Point mutations in a nanobody designed against a Stenotrophomonas sigma 54 modulation protein

The target is the sigma 54 modulation protein / S30EA ribosomal protein of Stenotrophomonas, possibly a single domain of it, with the sequence: MSTSRLPRIVGFDVPRLHQQVDATADEAITALLDQAPDEQWTGRFLQHCATLASQLSLAEVRVEGTRIAFHGSIADARALADAVIALVNRLNDQLMQEGNQLAGEE

The starting binder is a nanobody (VHH) of 126 residues: QVQLVESGGGLVQAGGSLRLSCAVSGRTYSVVDMGWFRQAPGKEREFVATIRLSDGSTLYADSVKGRFTISRDTAKNMVFLQMNSLKIEDTALYYCAVMVYLRFGLSSRPEDYDYWGQGTQVTVSS

Here is the predicted structure of the unmutated complex.
């Protein structure tokens, strides 16, 4: 199907970019999407995030509307943002590939 | 919205076995973790076991390790609890619960779970 339903990252909200992050504080870095993802996208994204959990020191990831909130002891916001961008791009490529296969079979 | 229905409870003698099932319906793509909790009369709800659906990783309460096994059937949207070597103290109402967000550690805390079933009674007699 078309790529118009696949969300893209349009930015990040990092309100304390210049401040030192406390390892015990509830920190939130938010990825901003151009559209709200559907349920299948959300499930796949969260599954992929689970494979990164220990390396990014994240406590919680929640998808709500056009926002993905990352909470935890985030020591390197730039590294998290880069990893999230790469993850979303890879997920969207996989879904496009799957959609093209289904369209070809129709 | 997610709906949960437990089944498989009943009366069993100590040393016996039961297998509980939890069927999940509704917005099932959002379910990340599924767990079992239990509550005996006059006691607080107690963690039993949980499983991460994506990779099958599990966490068990110490009181059930080696006796209980949690498993999943993602094709049927079901989770099971195989309970072996049952003891009188295992008597309780058993609840299925699900988490629809990603917590990177598996959780034994009831407050971290979003949706709950009605429960199925397990009674272990001597």
């Amino acid at each position: 199907m078309s790529t118009s339903r696949l969300p893209r990252i349009v930015g990040f909200d990092v309100p304390r970019l210049h401040q030192q992050v406390d390892a015990t504080a509830d920190e939130a870095i938010t990825a901003l999407l151009d559209q709200a993802p559907d349920e299948q996208w959300t499930g796949r994204f969260l599954q992929h995030c689970a494979t990164l959990a220990s390396q990014l020191s994240l406590a919680e990831v929640r998808v709500e509307g056009t926002r993905i909130a990352f909470h935890g002891s985030i020591a390197d916001a730039r590294a998290l943002a880069d990893a999230v961008i790469a993850l979303v791009n890879r997920l969207n490529d996989q879904l496009m590939q799957e959609g093209n296969q289904l369209a070809g079979e129709e | 919205q997610v709906q949960l229905v437990e089944s498989g409870g009943g009366l069993v003698q100590a040393g016996g076995s039961l297998r509980l099932s939890c069927a999940v319906s509704g917005r099932t793509y959002s379910v990340v973790d599924m767990g079992w909790f239990r509550q005996a009369p006059g006691k607080e709800r107690e963690f039993v076991a949980t499983i991460r659906l994506s990779d099958g990783s599990t966490l068990y309460a110490d009181s059930v390790k080696g006796r209980f096994t949690i498993s999943r059937d993602t094709a049927k949207n079901m989770v099971f609890l195989q309970m072996n070597s049952l003891k009188i103290e295992d008597t309780a109402l058993y609840y299925c619960a699900v988490m629809v967000y990603l917590r990177f550690g598996l959780s034994s805390r009831p407050e971290d779970y979003d949706y709950w079933g009605q429960g199925t009674q397990v009674t272990v007699s001597s």

The site comprises a helical stretch of the target, from Glu39 to Ala53, and a strand from Ala59 to Arg62, preceded by the loop residue Leu58. In the starting complex, the binder's CDR1 loop meets Glu39 and Gln40, CDR2 touches Gln47, and CDR3 forms backbone hydrogen bonds with the strand while resting against Cys49, Ala50 and Ala53. Numbering is sequential along each chain and follows no antibody scheme.

Every structure and every effect on binding described here comes from computation, not experiment. Each design is made from, and compared with, the best sequence up to that point, called the parent sequence.

(1) Binder Leu102, in CDR3, is mutated to Phe. The leucine lies against target Cys49, Ala50 and Val61 and shares a main-chain hydrogen bond with Val61. Relative to the parent sequence, the mutation is predicted to make the nanobody a better binder. Phe102 keeps these contacts and also reaches target Ala53, while binder Phe104 loses contact with Val61. The larger ring probably fills the nonpolar space between helix and strand more fully. Phe102 is carried forward.

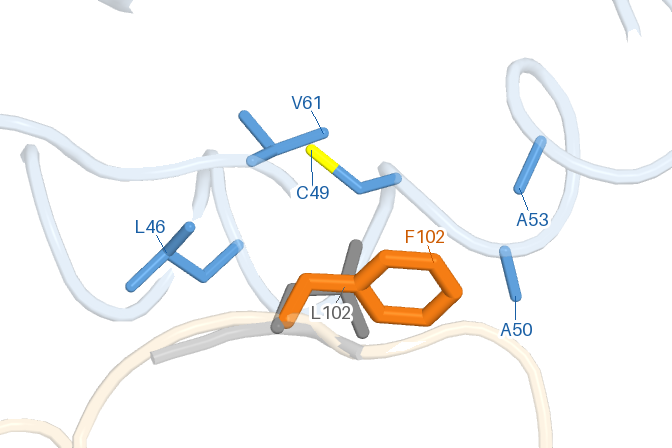
Leu102 to Phe beside target Cys49, Ala50, Ala53 and Val61, with the old side chain in gray, the new one in orange and target residues in blue. In every panel, a dashed line is a polar contact in that particular model; a bond that most other predictions lack is treated as absent in the text.

(2) Binder Thr28, in CDR1, which makes a backbone hydrogen bond to target Glu39, is mutated to Pro. The computed verdict on binding is strongly favorable. Pro28 only grazes Glu39, but binder Ser30 now makes a backbone hydrogen bond to that residue, and Phe102 loses its contact with target Ala53. These exchanges hardly explain so large a gain. Proline restricts backbone rotation and may hold CDR1 in a shape suited to the helix. Pro28 joins the parent sequence.

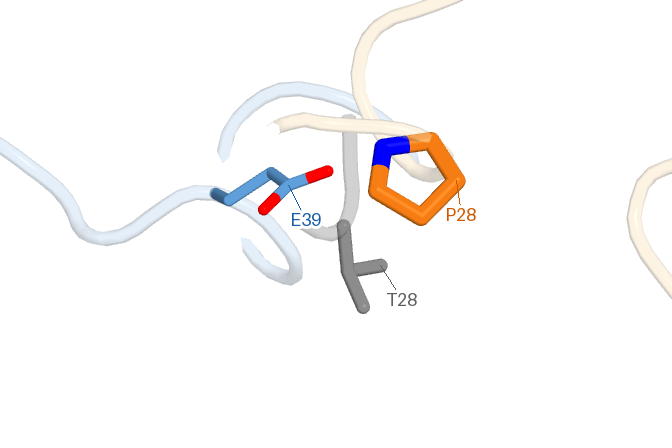
Thr28 to Pro, shown with target Glu39.

(3) Binder Phe102, which contacts target Cys49, Ala50 and Val61, is returned to Leu. Set against the parent sequence, this variant is a weaker binder in the model. Leu102 touches the same three residues and keeps the main-chain bond to Val61, but neighboring binder Arg103 loses its packing and salt bridge with target Glu60. The ring may therefore help position the adjacent part of CDR3 as well as fill space. Phe102 stays.

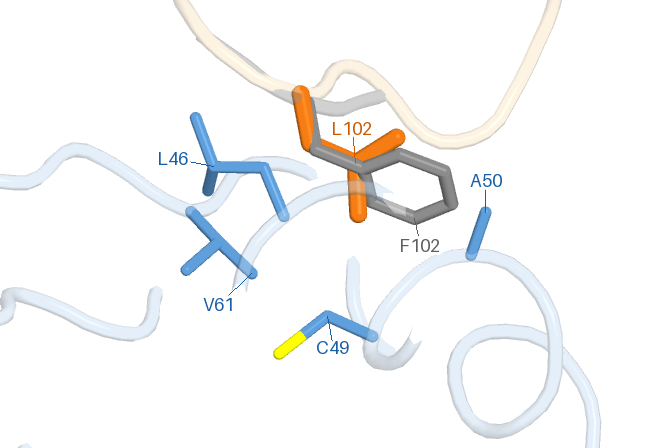
Phe102 to Leu, shown with target Leu46, Cys49, Ala50 and Val61.

(4) Binder Ser30, in CDR1, is mutated to Gly. The serine makes a backbone hydrogen bond to target Glu39. Relative to the parent sequence, the mutation gives a much poorer predicted binder. Gly30 is left with marginal contact to Glu39, and binder Tyr29 loses its own backbone bond to it. In CDR3, Phe102 gains target Ala53, Phe104 shifts from Ala53 to target Ser54, and Asp112 is no longer near the like charge of target Glu60. Glycine's flexibility plausibly loosens the hold of CDR1 on the helix. Ser30 is retained.

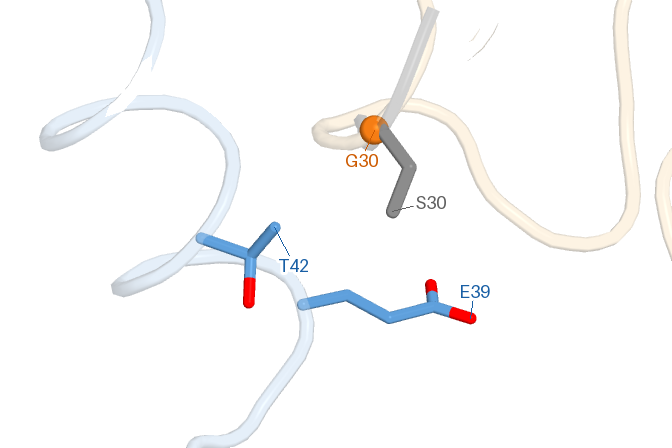
Ser30 to Gly, shown with target Glu39 and Thr42.

(5) Binder Tyr101, in CDR3, which lies against Glu60 and Arg62 of the target strand, is mutated to Asp. The predicted effect on binding is strongly unfavorable. The variant cannot be placed reliably on the target, so its contacts are unknown. Aspartate removes a broad aromatic surface and would bring a negative charge near Glu60, and either could contribute. The parent sequence is unchanged.

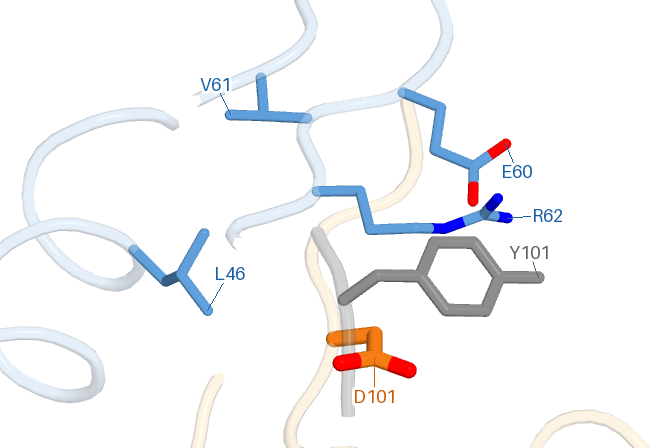
Tyr101 to Asp, shown with target Leu46, Glu60, Val61 and Arg62.

(6) Binder Val32, in CDR1, is mutated to Asp. The valine touches Leu46 on the target helix. Set against the parent sequence, the variant is expected to bind far more weakly. Asp32 makes no stable target contact, and binder Ser54 loses target Gln47, although Phe102 gains target Ala53. A carboxylate is costly to remove from water and is probably a poor partner for the nonpolar leucine. Val32 is kept.

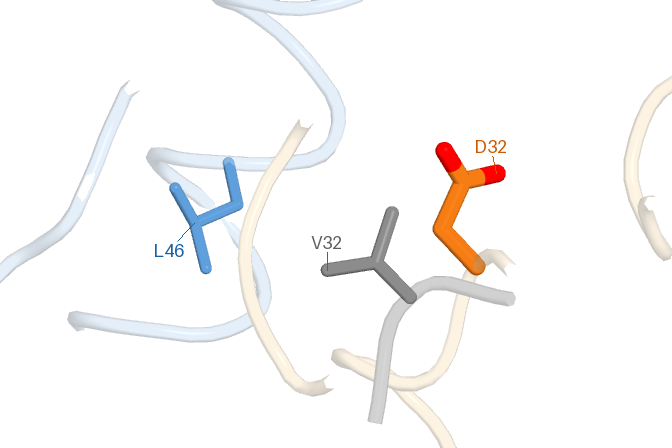
Val32 to Asp, shown with target Leu46.

(7) Binder Phe104, in CDR3, is mutated to Leu. The phenylalanine contacts target Ala50, Ala53, Leu56 and Ala59, with a main-chain hydrogen bond to Ala59. Relative to the parent sequence, the mutation yields a roughly equivalent predicted binder. Leu104 merely brushes target Ala53, Ser57 and Ala59, and the hydrogen bond is absent. The contacts do not explain why this costs so little, but the result suggests that the ring is dispensable. The mutation is not adopted.

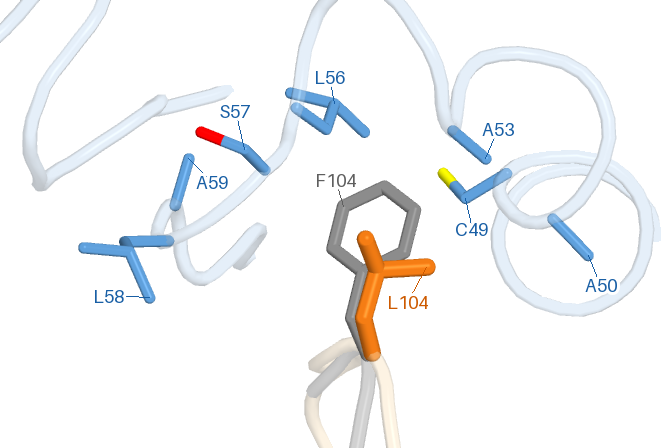
Phe104 to Leu, shown with target Ala50, Ala53, Leu56, Ser57 and Ala59.

(8) Two binder mutations are combined, Arg27 to Ile in CDR1 and Arg103 to Asn in CDR3. Arg27 rests against target Glu39, while Arg103 contacts target Glu60 and forms a salt bridge with it. For this pair, the computed verdict is strongly unfavorable. No dependable bound arrangement emerges. Removing two positive charges that face glutamates is a likely cause, but the loss cannot be assigned to either mutation alone. Neither is carried forward.

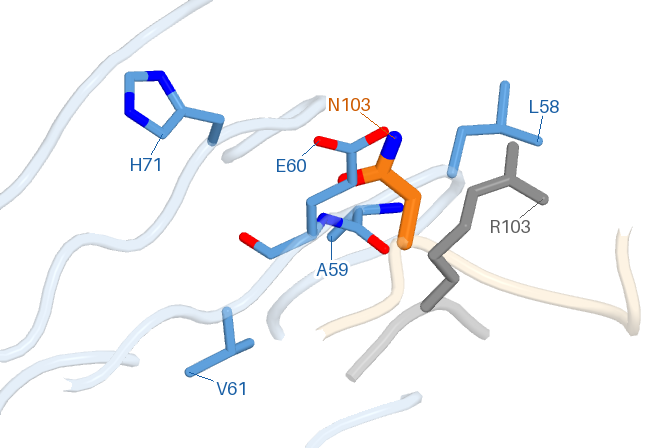
Arg103 to Asn, with the variant superimposed on the pose of the parent sequence near target Ala59, Glu60 and Val61.

(9) Binder Tyr101, in contact with target Glu60 and Arg62, is mutated to Phe. Set against the parent sequence, the variant is predicted to be a much weaker binder. Its position on the target is uncertain, so no contacts are available to explain the loss. Since only the hydroxyl is removed, a ring alone appears insufficient. Together with the Asp result, this suggests that the charged patch favors an aromatic side chain with a neutral polar tip. Tyr101 remains.

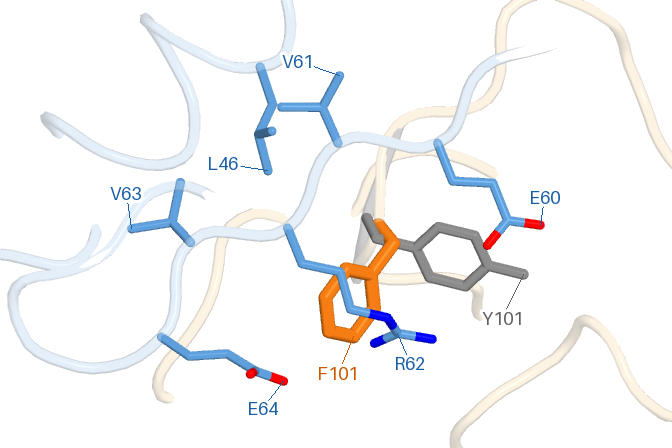
Tyr101 to Phe, with the variant superimposed on the pose of the parent sequence near target Glu60, Arg62 and Glu64.

(10) The binder's CDR3 receives Arg103 to Lys and Phe104 to Val. Arg103 forms the salt bridge with target Glu60, and Phe104 touches target Ala50, Ala53, Leu56 and Ala59. Relative to the parent sequence, the pair makes a better binder in the model. Lys103 preserves the packing and salt bridge, Val104 contacts only Ala59 and keeps the main-chain bond to it, and Phe102 regains target Ala53. Valine favors an extended backbone and may suit pairing with the strand, although this design does not separate the two mutations. Both enter the parent sequence.

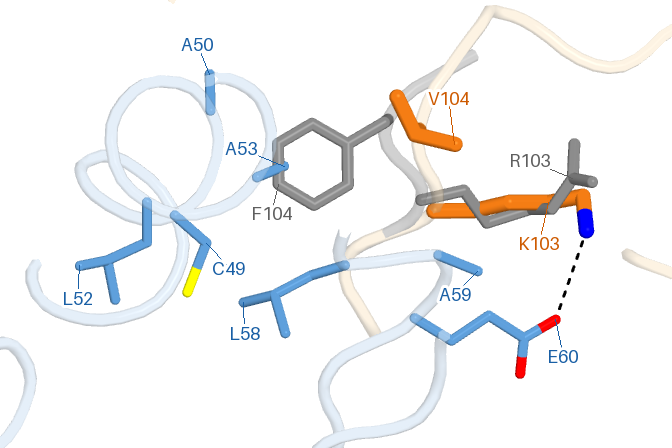
Arg103 to Lys and Phe104 to Val, shown with target Ala50, Ala53, Ala59 and Glu60.

(11) Binder Val104, which touches target Ala59 and is hydrogen-bonded to its backbone, is returned to Phe, with Lys103 left in place. The predicted verdict on binding is unfavorable. Phe104 keeps both interactions and adds target Ala53 and Leu58, so touching more residues is not in itself a benefit. This comparison isolates a contribution from valine. As Leu and Phe were about equal earlier, its branching next to the backbone may matter more than the absence of a ring. Val104 is retained.

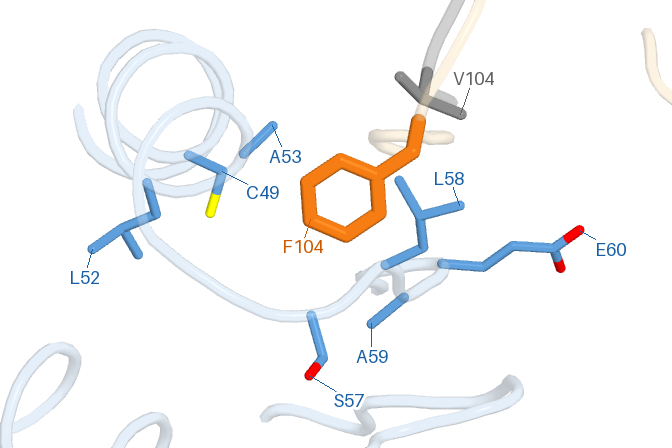
Val104 to Phe, shown with target Ala53, Leu58 and Ala59.

(12) Binder Phe102 is mutated to His. The phenylalanine sits against target Cys49, Ala50, Ala53 and Val61 and pairs with the Val61 backbone. Set against the parent sequence, the variant is computed to bind far more weakly. The model finds no reliable placement for it. Histidine is aromatic but smaller and more polar, and probably suits this nonpolar surface poorly. With the Leu results, this points to a need for both bulk and hydrophobicity. Phe102 is kept.

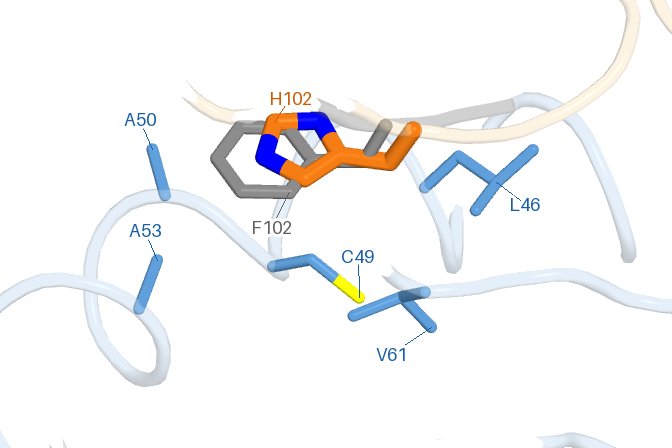
Phe102 to His, shown with target Cys49, Ala50, Ala53 and Val61.

(13) Binder Tyr29, in CDR1, is mutated to Asn. The tyrosine lies against target Glu39 and Gln40 and makes a backbone hydrogen bond to Glu39. Relative to the parent sequence, the mutation leaves predicted binding about the same. Asn29 gives up Gln40 but still touches Glu39 and forms a hydrogen bond with it. Engagement of Glu39 thus seems to matter more than the ring. The parent sequence keeps Tyr29.

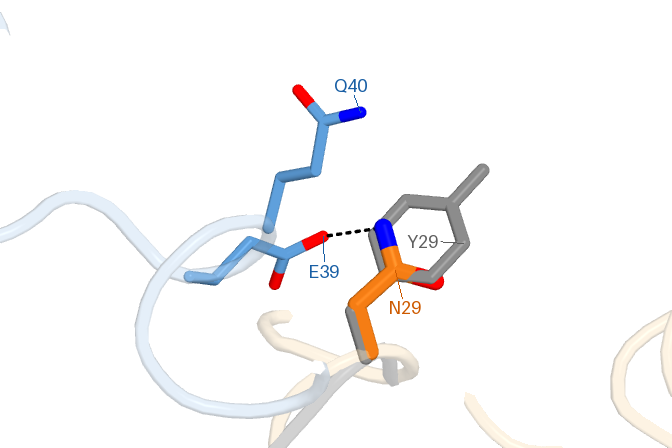
Tyr29 to Asn, shown with target Glu39 and Gln40.

(14) Binder Val32, which contacts target Leu46, is mutated to Thr. The computed verdict on binding is neutral. Thr32 maintains the contact with Leu46. Threonine is uncharged and has nearly the shape of valine, which may be why it is tolerated where aspartate is not. The mutation is not carried forward.

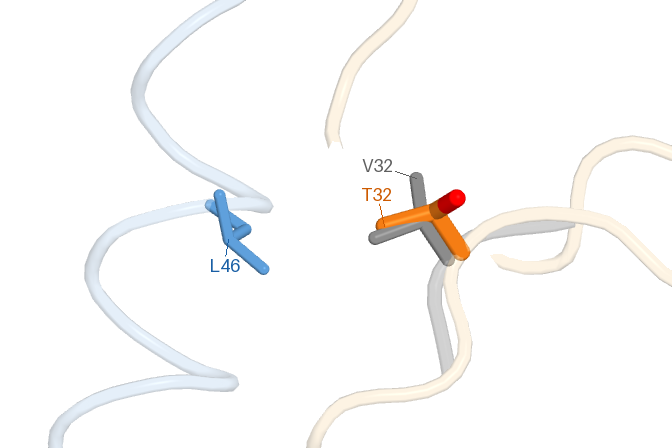
Val32 to Thr, shown with target Leu46.

(15) Binder Ser54, in CDR2, which touches Gln47 on the target helix, is mutated to His. Set against the parent sequence, the variant is expected to bind about equally well. His54 meets the same glutamine and gains no other partner. The position seems to have room for a larger polar side chain without profiting from it. Ser54 stays in the binder.

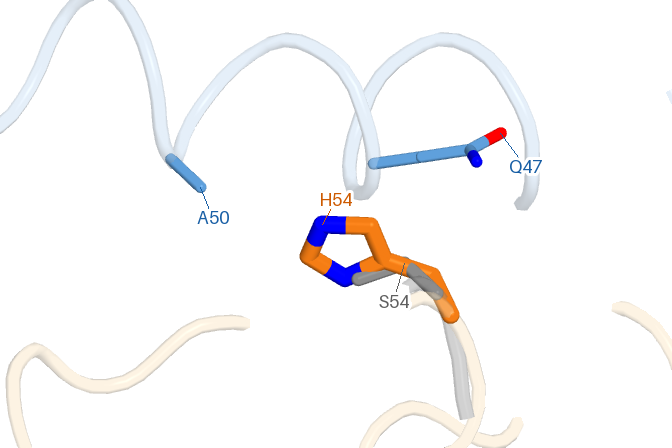
Ser54 to His, shown with target Gln47 and Ala50.

(16) The binder's CDR1 receives Tyr29 to His and Val32 to Ile. Tyr29 contacts target Glu39 and Gln40, and Val32 contacts target Leu46. Relative to the parent sequence, the pair gives an essentially equivalent predicted binder. Both new residues keep these contacts, including the backbone hydrogen bond from position 29 to Glu39, and binder Phe102 now also touches Leu46. The replacements probably do the same work as the originals, though small opposing effects cannot be excluded. Neither is adopted.

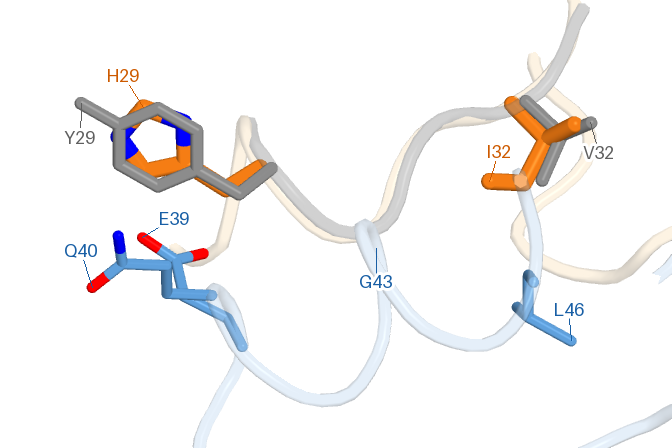
Tyr29 to His and Val32 to Ile, shown with target Glu39, Gln40, Gly43 and Leu46.

(17) Binder Ser30 to Tyr is combined with Val32 to Ile. In the current parent sequence, Ser30 makes only glancing contact with target Glu39, Thr42 and Leu46, while Val32 rests on Leu46. For this pair, the predicted verdict is unfavorable. Tyr30 lies against target Glu39, Gln40 and Gly43, and Ile32 keeps Leu46, so the contacts show no obvious defect. Because Ile32 was tolerated alongside His29, the bulk of Tyr30 is the likelier cause, but it is not tested alone. The parent sequence is unchanged.

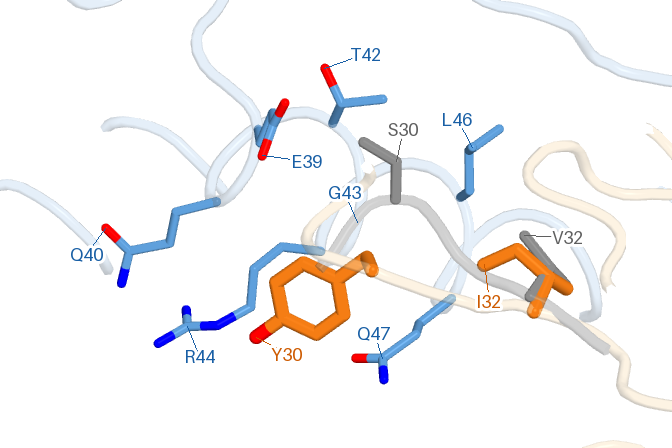
Ser30 to Tyr and Val32 to Ile, shown with target Glu39, Gln40, Gly43 and Leu46.

The best sequence overall is design 10, which carries Thr28 to Pro, Leu102 to Phe, Arg103 to Lys and Phe104 to Val. It is predicted to bind far better than the starting nanobody, and its interface is modelled with confidence. Its sequence is: QVQLVESGGGLVQAGGSLRLSCAVSGRPYSVVDMGWFRQAPGKEREFVATIRLSDGSTLYADSVKGRFTISRDTAKNMVFLQMNSLKIEDTALYYCAVMVYFKVGLSSRPEDYDYWGQGTQVTVSS

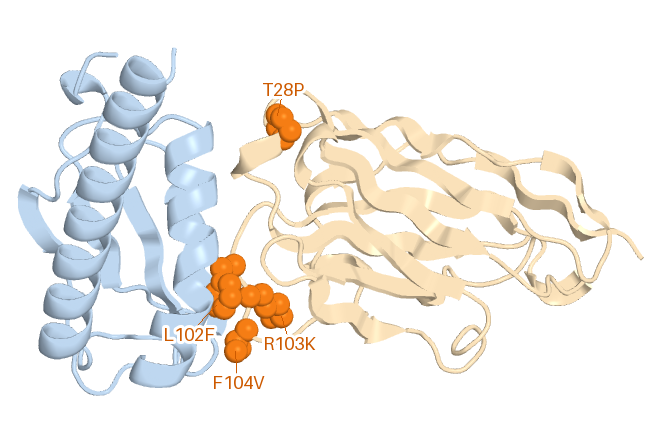
The whole final complex, with the target in pale blue, the binder in pale orange and the side chains that differ from the start as orange spheres.

Against this target, the predictions favor a CDR3 that pairs with the strand backbone at Ala59 and Val61 and matches its side chains to the surfaces on either side. Binder position 101 prefers tyrosine, hydroxyl included, against target Glu60 and Arg62. Position 102 prefers a large nonpolar ring against Cys49, Ala50, Ala53 and Val61. A positive side chain at 103 forms a salt bridge with target Glu60, complemented by one between binder Asp114 and target Arg62. At 104, compact valine is favored over phenylalanine.

Along the helix, the predictions favor a CDR1 that engages target Glu39, with proline at binder position 28, serine at 30 and an uncharged, branched side chain at 32 against target Leu46. Binder positions 29 and 54 accept the polar replacements tried. The changes to avoid are glycine at 30, aspartate at 32, aspartate or phenylalanine at 101, histidine or leucine at 102, the joint loss of positive charge at 27 and 103, and probably a bulky side chain at 30.